Interviewer: The target is a glyoxalase-like domain-containing protein from Mycobacteriaceae, possibly just one domain of it: MPSPIRAVVVETTDPGPLTRFWSQLTGLPVTREHPDYASLRQPAGFFVEFVRVGEPKTVPNRVHLALRDPPRSTDPEGNEIVAG

The starting antibody Fv, numbered sequentially along each chain, is: VH: EVQLQESGPSLVKPSQTLSLTCSVTGDSIKFDLWSWIRKFPGNKLEYMGYIFYGDIINYHPSLKSRISITRDTSKNQYYLQLNSVTTEDTATYYCASQWNMVWGAGTTVTVSS VL: DIVLTQSPATLSVTPGDSVSLSCRASQSVNESVHWYQQKSHESPRLLIKYGSDLASGIPSRFSGSGSGTDFTLSINSVETEDFGMYFCQQDLKYPETFGGGTKLEIK

This is the structural model for those sequences.
């Protein structure tokens, strides 16, 4: 059987604020907001998850979340938001 | 299928350390939040804490001074240590996967002289 | 900590009855309430995740509804295997917390 994609995992030094930013931007509800782990949930059960790491972003991401007509090109940590 | 199995002593004396092992099959413990949960006599449940990849660990505030959760990814096992136990730590202890939302069958530990 | 209050504590019914179990959170938990069934000497069994999503392999007589602070687990036409303990869990906020449970028993 195929393995469906469950989530996109975004590493961050600060999961709570970043999750709330993406929740407000996308309208998706926050489903978990723990100190080191937070999540948003799409209606079909797909997640965008935010996991604490110690190291900051130093290079452009190779994977991006794409939004229709995004009002911003980056999130608070500089993760790129692309137009799709 | 992900399966979790708790193992360890069923009887521990007061002031000693309770040590439990969770053995996981069907998934790697490198990813997910791997947690310990206990059920007291009277059916009250308490979330004790978890270990996550990147060695992120969170403990219930009431247990913070005496709990330790560790893992050995080469054995696909994670562990609970609870120091300085009292009779109030008598409970059934469960390990659980948060992403799979699956629990082990539990192991009952009695703290008694 | 977020307190989950389940009611009733005990629900006595005859097989074939339809029932609703309540879980109320002390503050909003968005949709992050999950329902488990636990029978004696067994691991908890996930029934409903995220307020309303039926878990894999769970019969359709189980359903969940609610968001925010008020959540309901419904069992349409209770079967004999449904008797046991039911509890809700929230995992929006740390620490995760559980309700006190509802015992579903035969009348």
């Amino acid at each position: 059987m195929p393995s469906p994609i469950r989530a996109v995992v975004v590493e961050t030094t600060d999961p709570g604020p970043l999750t709330r930013f993406w929740s407000q931007l996308t309208g998706l509800p926050v489903t978990r907001e723990h100190p080191d782990y937070a999540s948003l949930r799409q209606p079909a059960g797909f997640f965008v998850e935010f996991v604490r790491v110690g190291e900051p972003k130093t290079v452009p991401n190779r994977v991006h979340l794409a939004l229709r007509d995004p009002p911003r090109s980056t999130d608070p940590e500089g993760n790129e938001i692309v137009a799709g | 299928e992900v399966q979790l199995q708790e193992s360890g002593p069923s009887l521990v004396k007061p002031s000693q350390t309770l040590s439990l092992t969770c053995s996981v099959t069907g998934d790697s413990i490198k990813f997910d939040l791997w947690s310990w949960i206990r059920k007291f006599p009277g059916n009250k449940l308490e979330y004790m804490g978890y270990i996550f990849y990147g060695d992120i660990i969170n403990y219930h505030p009431s247990l913070k001074s005496r709990i330790s959760i560790t893992r050995d990814t080469s054995k696909n096992q994670y562990y609970l240590q609870l120091n300085s136990v009292t009779t109030e730590d008598t409970a059934t202890y469960y390990c659980a996967s948060q992403w799979n939302m699956v629990w082990g069958a539990g192991t009952t530990v009695t703290v008694s002289s | 900590d977020i307190v989950l209050t389940q009611s009733p504590a005990t629900l006595s019914v005859t097989p074939g009855d339809s029932v609703s179990l309540s879980c109320r959170a002390s503050q909003s938990v968005n949709e992050s309430v999950h329902w488990y069934q636990q029978k004696s000497h067994e691991s908890p069994r996930l029934l409903i995740k995220y307020g309303s999503d039926l878990a894999s392999g769970i019969p359709s007589r189980f359903s969940g509804s609610g968001s925010g602070t008020d959540f309901t687990l419904s069992i349409n036409s209770v079967e004999t295997e449904d008797f046991g303990m039911y509890f809700c869990q929230q995992d929006l906020k740390y620490p995760e917390t559980f309700g006190g449970g509802t015992k579903l028993e035969i009348k």

Where is the site?

Designer: On strands and adjoining loops, around target P29 to Y37, with R41, F47 and V51. The structures and all effects on binding are computed, not measured.

Interviewer: The first mutant combines heavy L33T, heavy I57Y and light Y50M. What do the original residues touch?

Designer: Heavy L33 meets target Y37, heavy I57 has no lasting contact, and light Y50 in CDR-L2 lies against target T31, R41 and F47. Predicted affinity decreases. Methionine loses F47, perhaps for want of a ring, but the blame could lie with any of the edits.

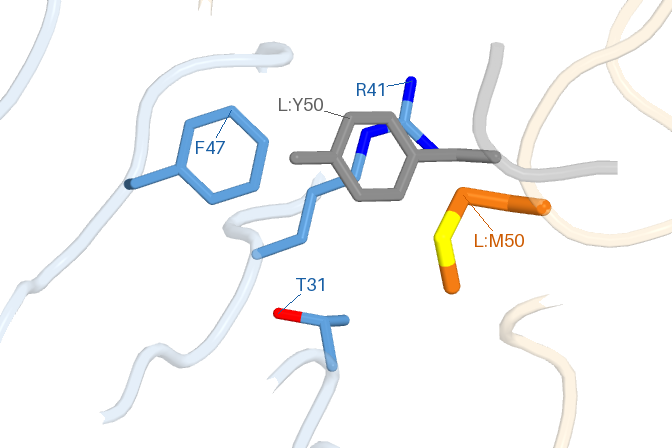
Light Y50M beside target T31, R41 and F47, with the old side chain gray, the new orange and target residues blue. Throughout, dashed lines are the polar contacts of just the one model drawn; the text goes by what most predictions agree on, which may be fewer bonds.

Interviewer: What about light S32P, in CDR-L1?

Designer: The serine hydrogen-bonds to target T31's backbone. The edit is predicted to be harmful. Proline still touches T31 but cannot donate a hydrogen bond, which probably matters.

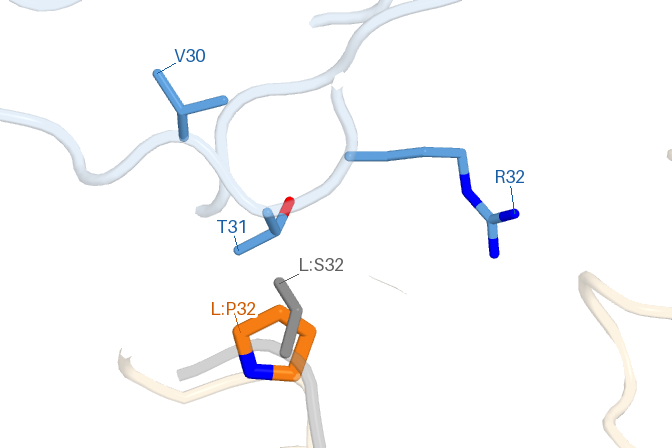
Light S32P with target V30, T31 and R32.

Interviewer: And heavy F52H with light Y50F and L92G?

Designer: Heavy F52 rests on target Y37 and V51, light Y50 on T31, R41 and F47, and light L92 on V30 through R32. This mutant is expected to be a weaker binder. Histidine loses Y37, phenylalanine trades T31 for R32, and glycine keeps only a backbone bond to E33. Reduced packing may explain it.

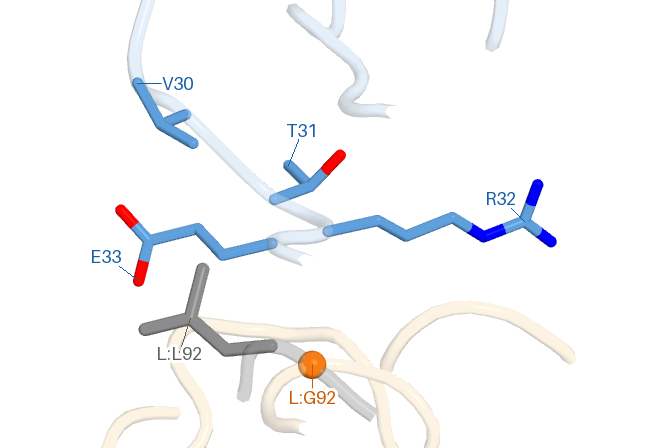
Light L92G with target V30, T31, R32 and E33.

Interviewer: Suppose the serine bonded to target T31 becomes aspartate, light S32D?

Designer: Predicted affinity is lower. Aspartate hydrogen-bonds to T31, but the serine's backbone bond goes, as does light N30's to target V30. New backbone bonds elsewhere apparently don't compensate.

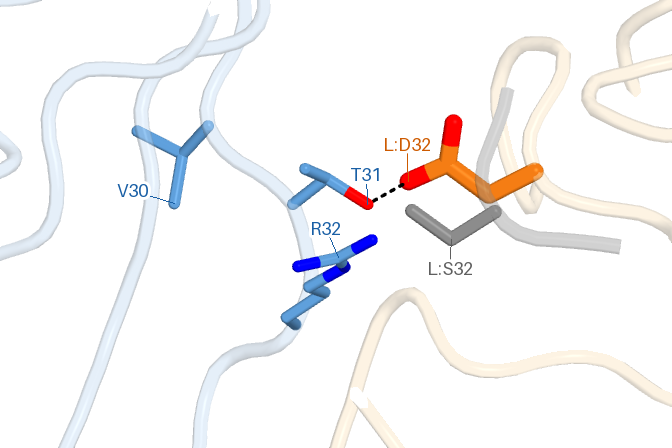
Light S32D with target V30, T31 and R32.

Interviewer: How do heavy L33F, I56K and W99Y fare together?

Designer: Beforehand, heavy L33 touches target Y37, I56 touches D36, and W99 in CDR-H3 contacts R6 and hydrogen-bonds to Y37. Predicted affinity increases, making this the running best. Phenylalanine adds target R32, where a ring can favor the positive charge. Lysine, still beside acidic D36, reaches V51 and bonds to R52's backbone. Tyrosine keeps R6 and bonds to E49. Any of them could be responsible.

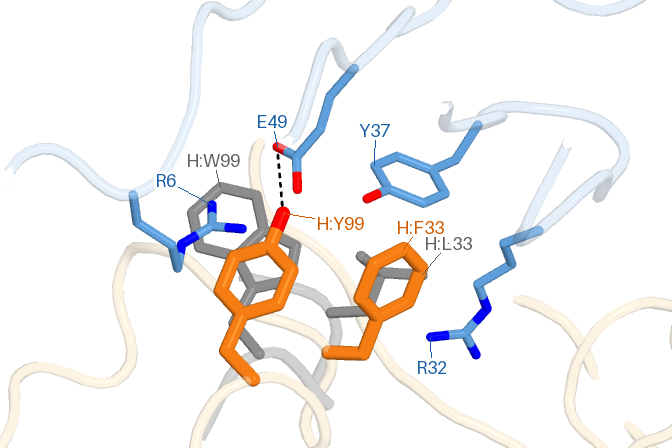
Heavy W99Y and L33F with target R6, R32, Y37 and E49.

Interviewer: On that design, what of heavy N58G with light Y50T and Y94N?

Designer: Heavy N58 grazes target P35, light Y50 covers T31, R41 and F47, and light Y94 meets H34. The set is predicted to be very damaging. Glycine loses touch, asparagine retains H34, and threonine holds only R41. That shrunken coverage is one possible cause.

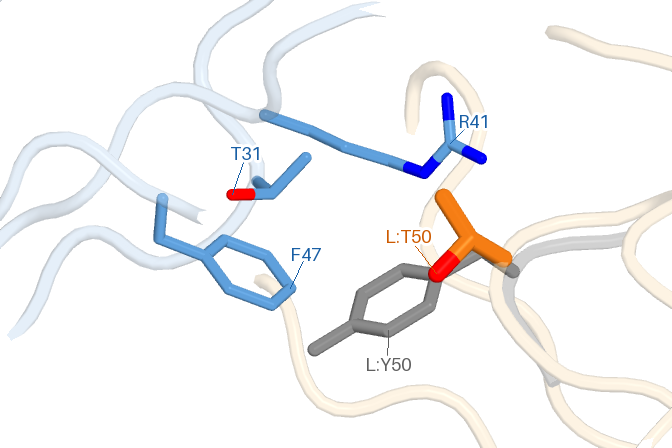
Light Y50T with target T31, R41 and F47.

Interviewer: And light S32L, at the serine bonded to target T31's backbone?

Designer: Predicted affinity is far lower. Leucine rests on T31 without the bond, and light N30 loses its bond to V30. Bulk probably disturbs the loop's close approach.

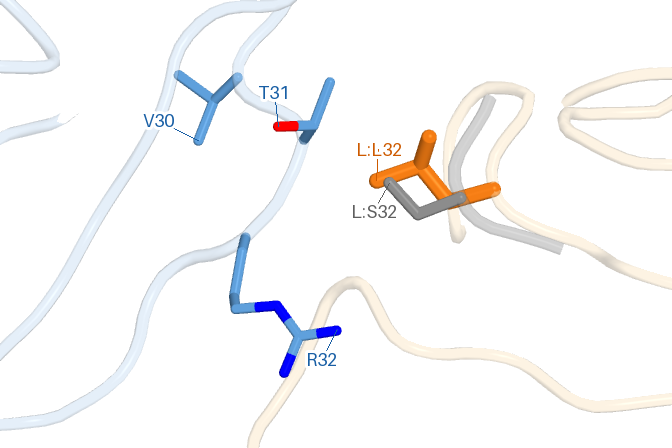
Light S32L with target V30, T31 and R32.

Interviewer: What if light S32L comes with heavy Y53L and light Y94R?

Designer: The originals meet target T31, V51 and H34, respectively. This is expected to be a much weaker binder. Its placement is too uncertain to read contacts, and S32L alone might account for the decline.

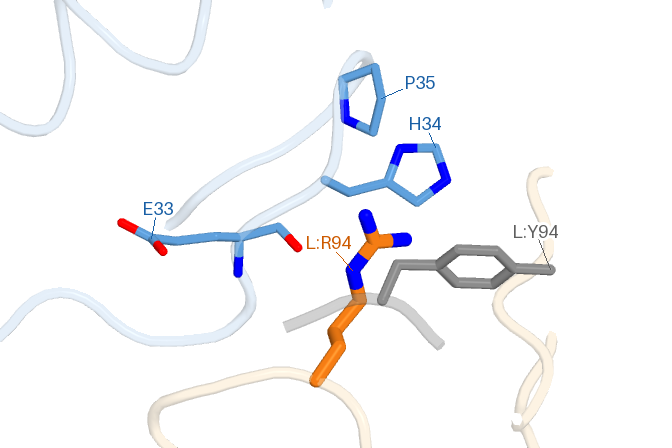
Light Y94R with target E33, H34 and P35.

Interviewer: How about light Y94T, in CDR-L3?

Designer: The tyrosine lies against target H34. The edit is predicted to be helpful and joins the running best. Threonine keeps that contact, while light D91 gains a backbone hydrogen bond to H34. A compact side chain may let the loop settle better.

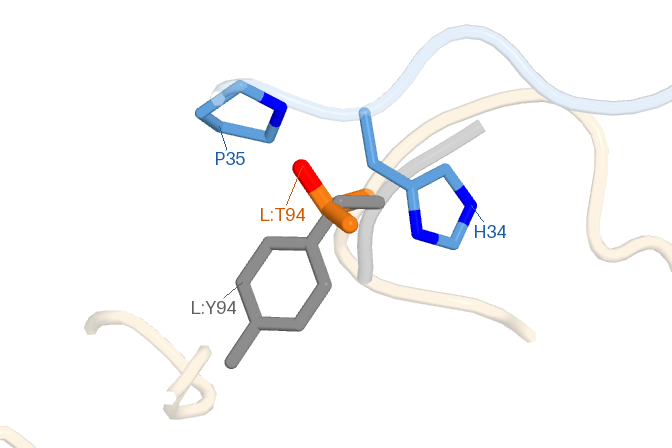
Light Y94T with target H34 and P35.

Interviewer: From there, what does light S32Y do?

Designer: It replaces the serine bonded to target T31's backbone, and predicted affinity decreases sharply. No reliable placement emerges. Tyrosine has a hydroxyl too, but presumably its ring cannot fit.

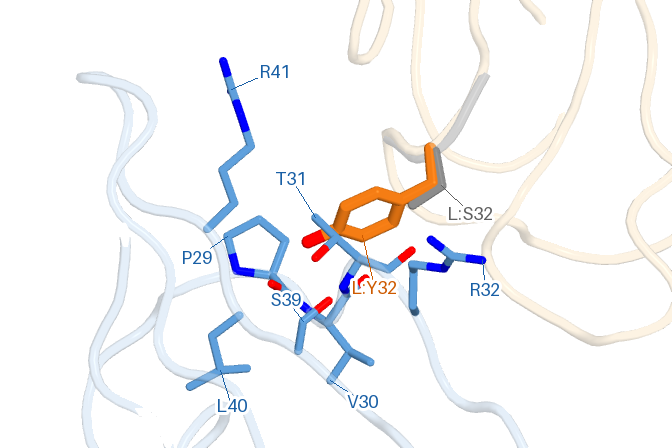
Light S32Y laid onto the earlier design's pose, with target P29 through R32 and S39 through R41.

Interviewer: Take heavy F52Y, Y53F and Y99W.

Designer: Heavy F52 contacts target Y37 and V51, Y53 brushes V51, and Y99 meets R6 and bonds to E49. Predicted affinity is essentially unchanged, so the running best stays. Position 52 keeps both partners, 53 loses touch, and tryptophan retains only R6. The E49 bond may be dispensable, unless the edits offset each other.

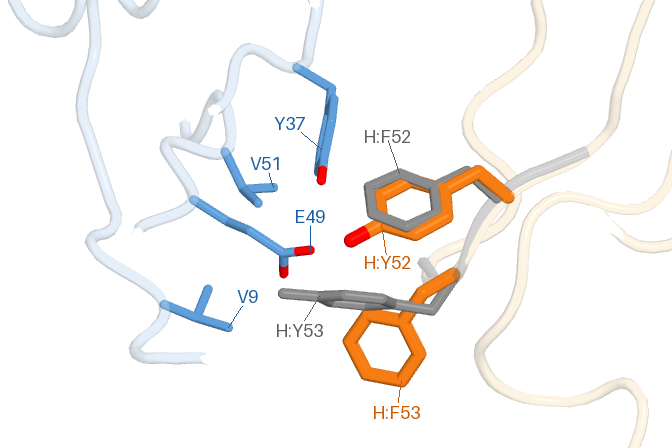
Heavy F52Y and Y53F with target V9, Y37, E49 and V51.

Interviewer: And heavy Y50F, in CDR-H2?

Designer: In the running best, this tyrosine touches target H34 and hydrogen-bonds to it. The edit is predicted to be damaging. Phenylalanine only skims R32 and H34, and light D91's bond to H34 disappears, although heavy N58 gains one. The hydroxyl likely helps position the histidine.

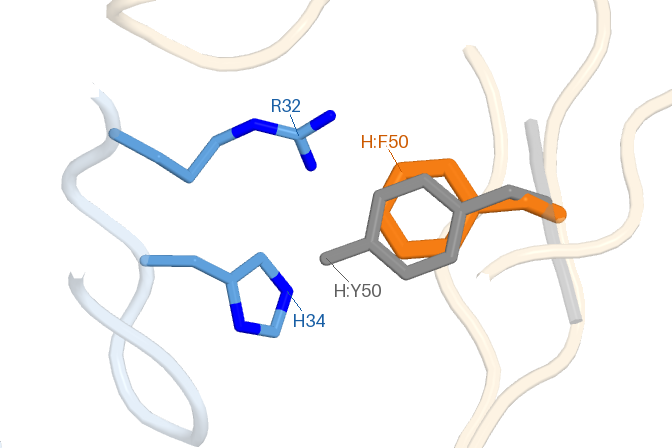
Heavy Y50F with target R32 and H34.

Interviewer: What about heavy Y50Q, Y53F and N58L?

Designer: Heavy Y50 bonds to target H34, while Y53 and N58 lightly touch V51 and P35, respectively. Predicted affinity is lower. Glutamine bonds to R32 instead, phenylalanine meets Y37 and V51, and leucine meets H34. Losing the H34 bonds from heavy Y50 and light D91 may outweigh that packing.

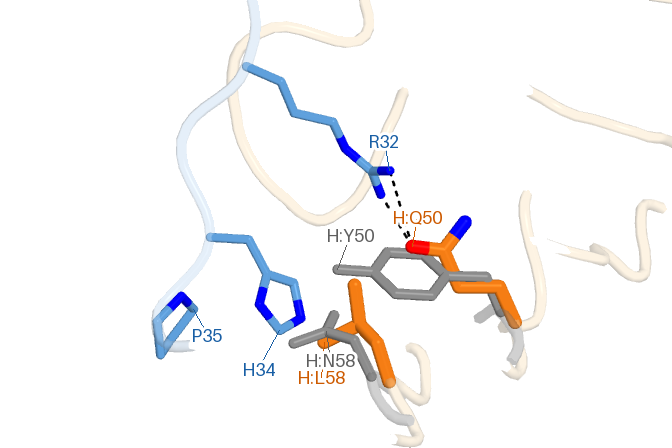
Heavy Y50Q and N58L with target R32, H34 and P35.

Interviewer: Consider light Y50I, D53G and T94F.

Designer: Light Y50 spans target T31, R41 and F47, D53 forms a salt bridge with R41, and T94 touches H34. The combination is predicted to be very harmful. Isoleucine loses T31, glycine removes the salt bridge, and phenylalanine restores bulk beside H34. Each could contribute.

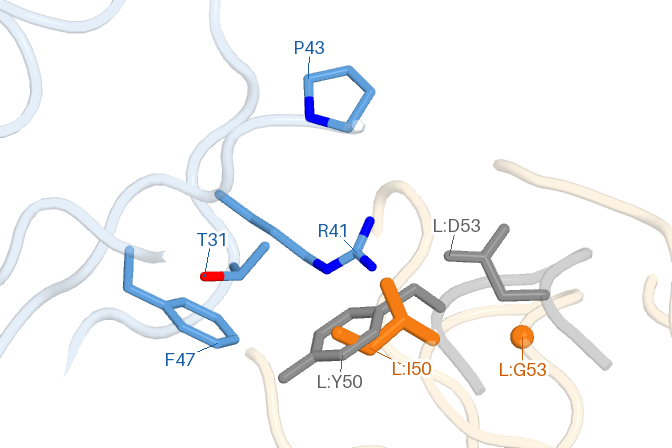
Light Y50I and D53G with target T31, R41, P43 and F47.

Interviewer: And heavy N58V, where the asparagine grazes target P35?

Designer: Predicted affinity decreases. Valine contacts target H34, while heavy Y50 loses its bond there and heavy F52 loses V51. A greasy neighbor may unsettle the arrangement around H34.

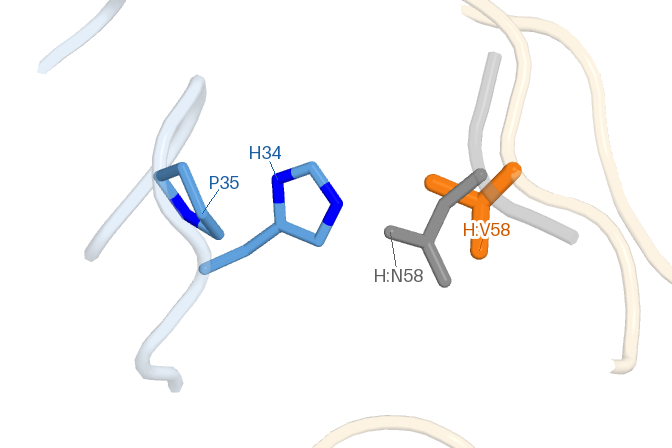
Heavy N58V with target H34 and P35.

Interviewer: Which design is best overall?

Designer: The one carrying heavy L33F, I56K and W99Y with light Y94T. It is expected to be a much stronger binder than the start, with a confidently modelled interface: VH: EVQLQESGPSLVKPSQTLSLTCSVTGDSIKFDFWSWIRKFPGNKLEYMGYIFYGDKINYHPSLKSRISITRDTSKNQYYLQLNSVTTEDTATYYCASQYNMVWGAGTTVTVSS VL: DIVLTQSPATLSVTPGDSVSLSCRASQSVNESVHWYQQKSHESPRLLIKYGSDLASGIPSRFSGSGSGTDFTLSINSVETEDFGMYFCQQDLKTPETFGGGTKLEIK

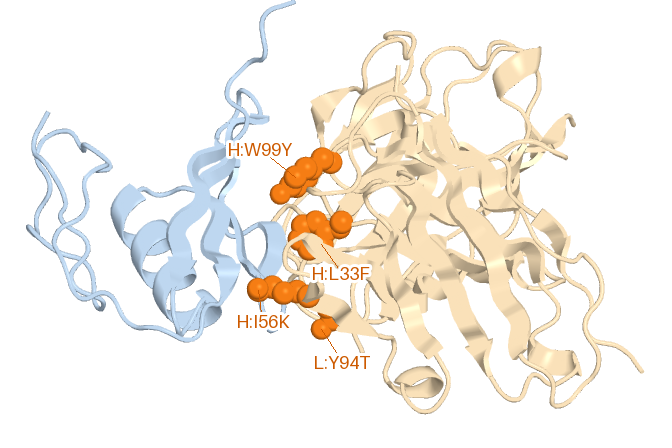
The whole final complex, target pale blue and binder pale orange, with side chains that differ from the start as orange spheres.

Interviewer: So what does this target want?

Designer: The predictions favor a small serine at light 32 against target T31's backbone. Around target H34, they favor tyrosine at heavy 50, compact threonine at light 94 and polar asparagine at heavy 58.

Other preferences rest on combined edits: aromatics at heavy 33, 52 and 99 for target R32, Y37, V51 and R6, lysine at heavy 56 near D36 and R52, and leucine at light 92 along V30 through R32. Tyrosine at light 50 and aspartate at light 53 appear to suit target R41.

The predictions argue against bulk, charge or proline at light 32, and against trading heavy Y50's hydrogen bond to H34 for nonpolar contact.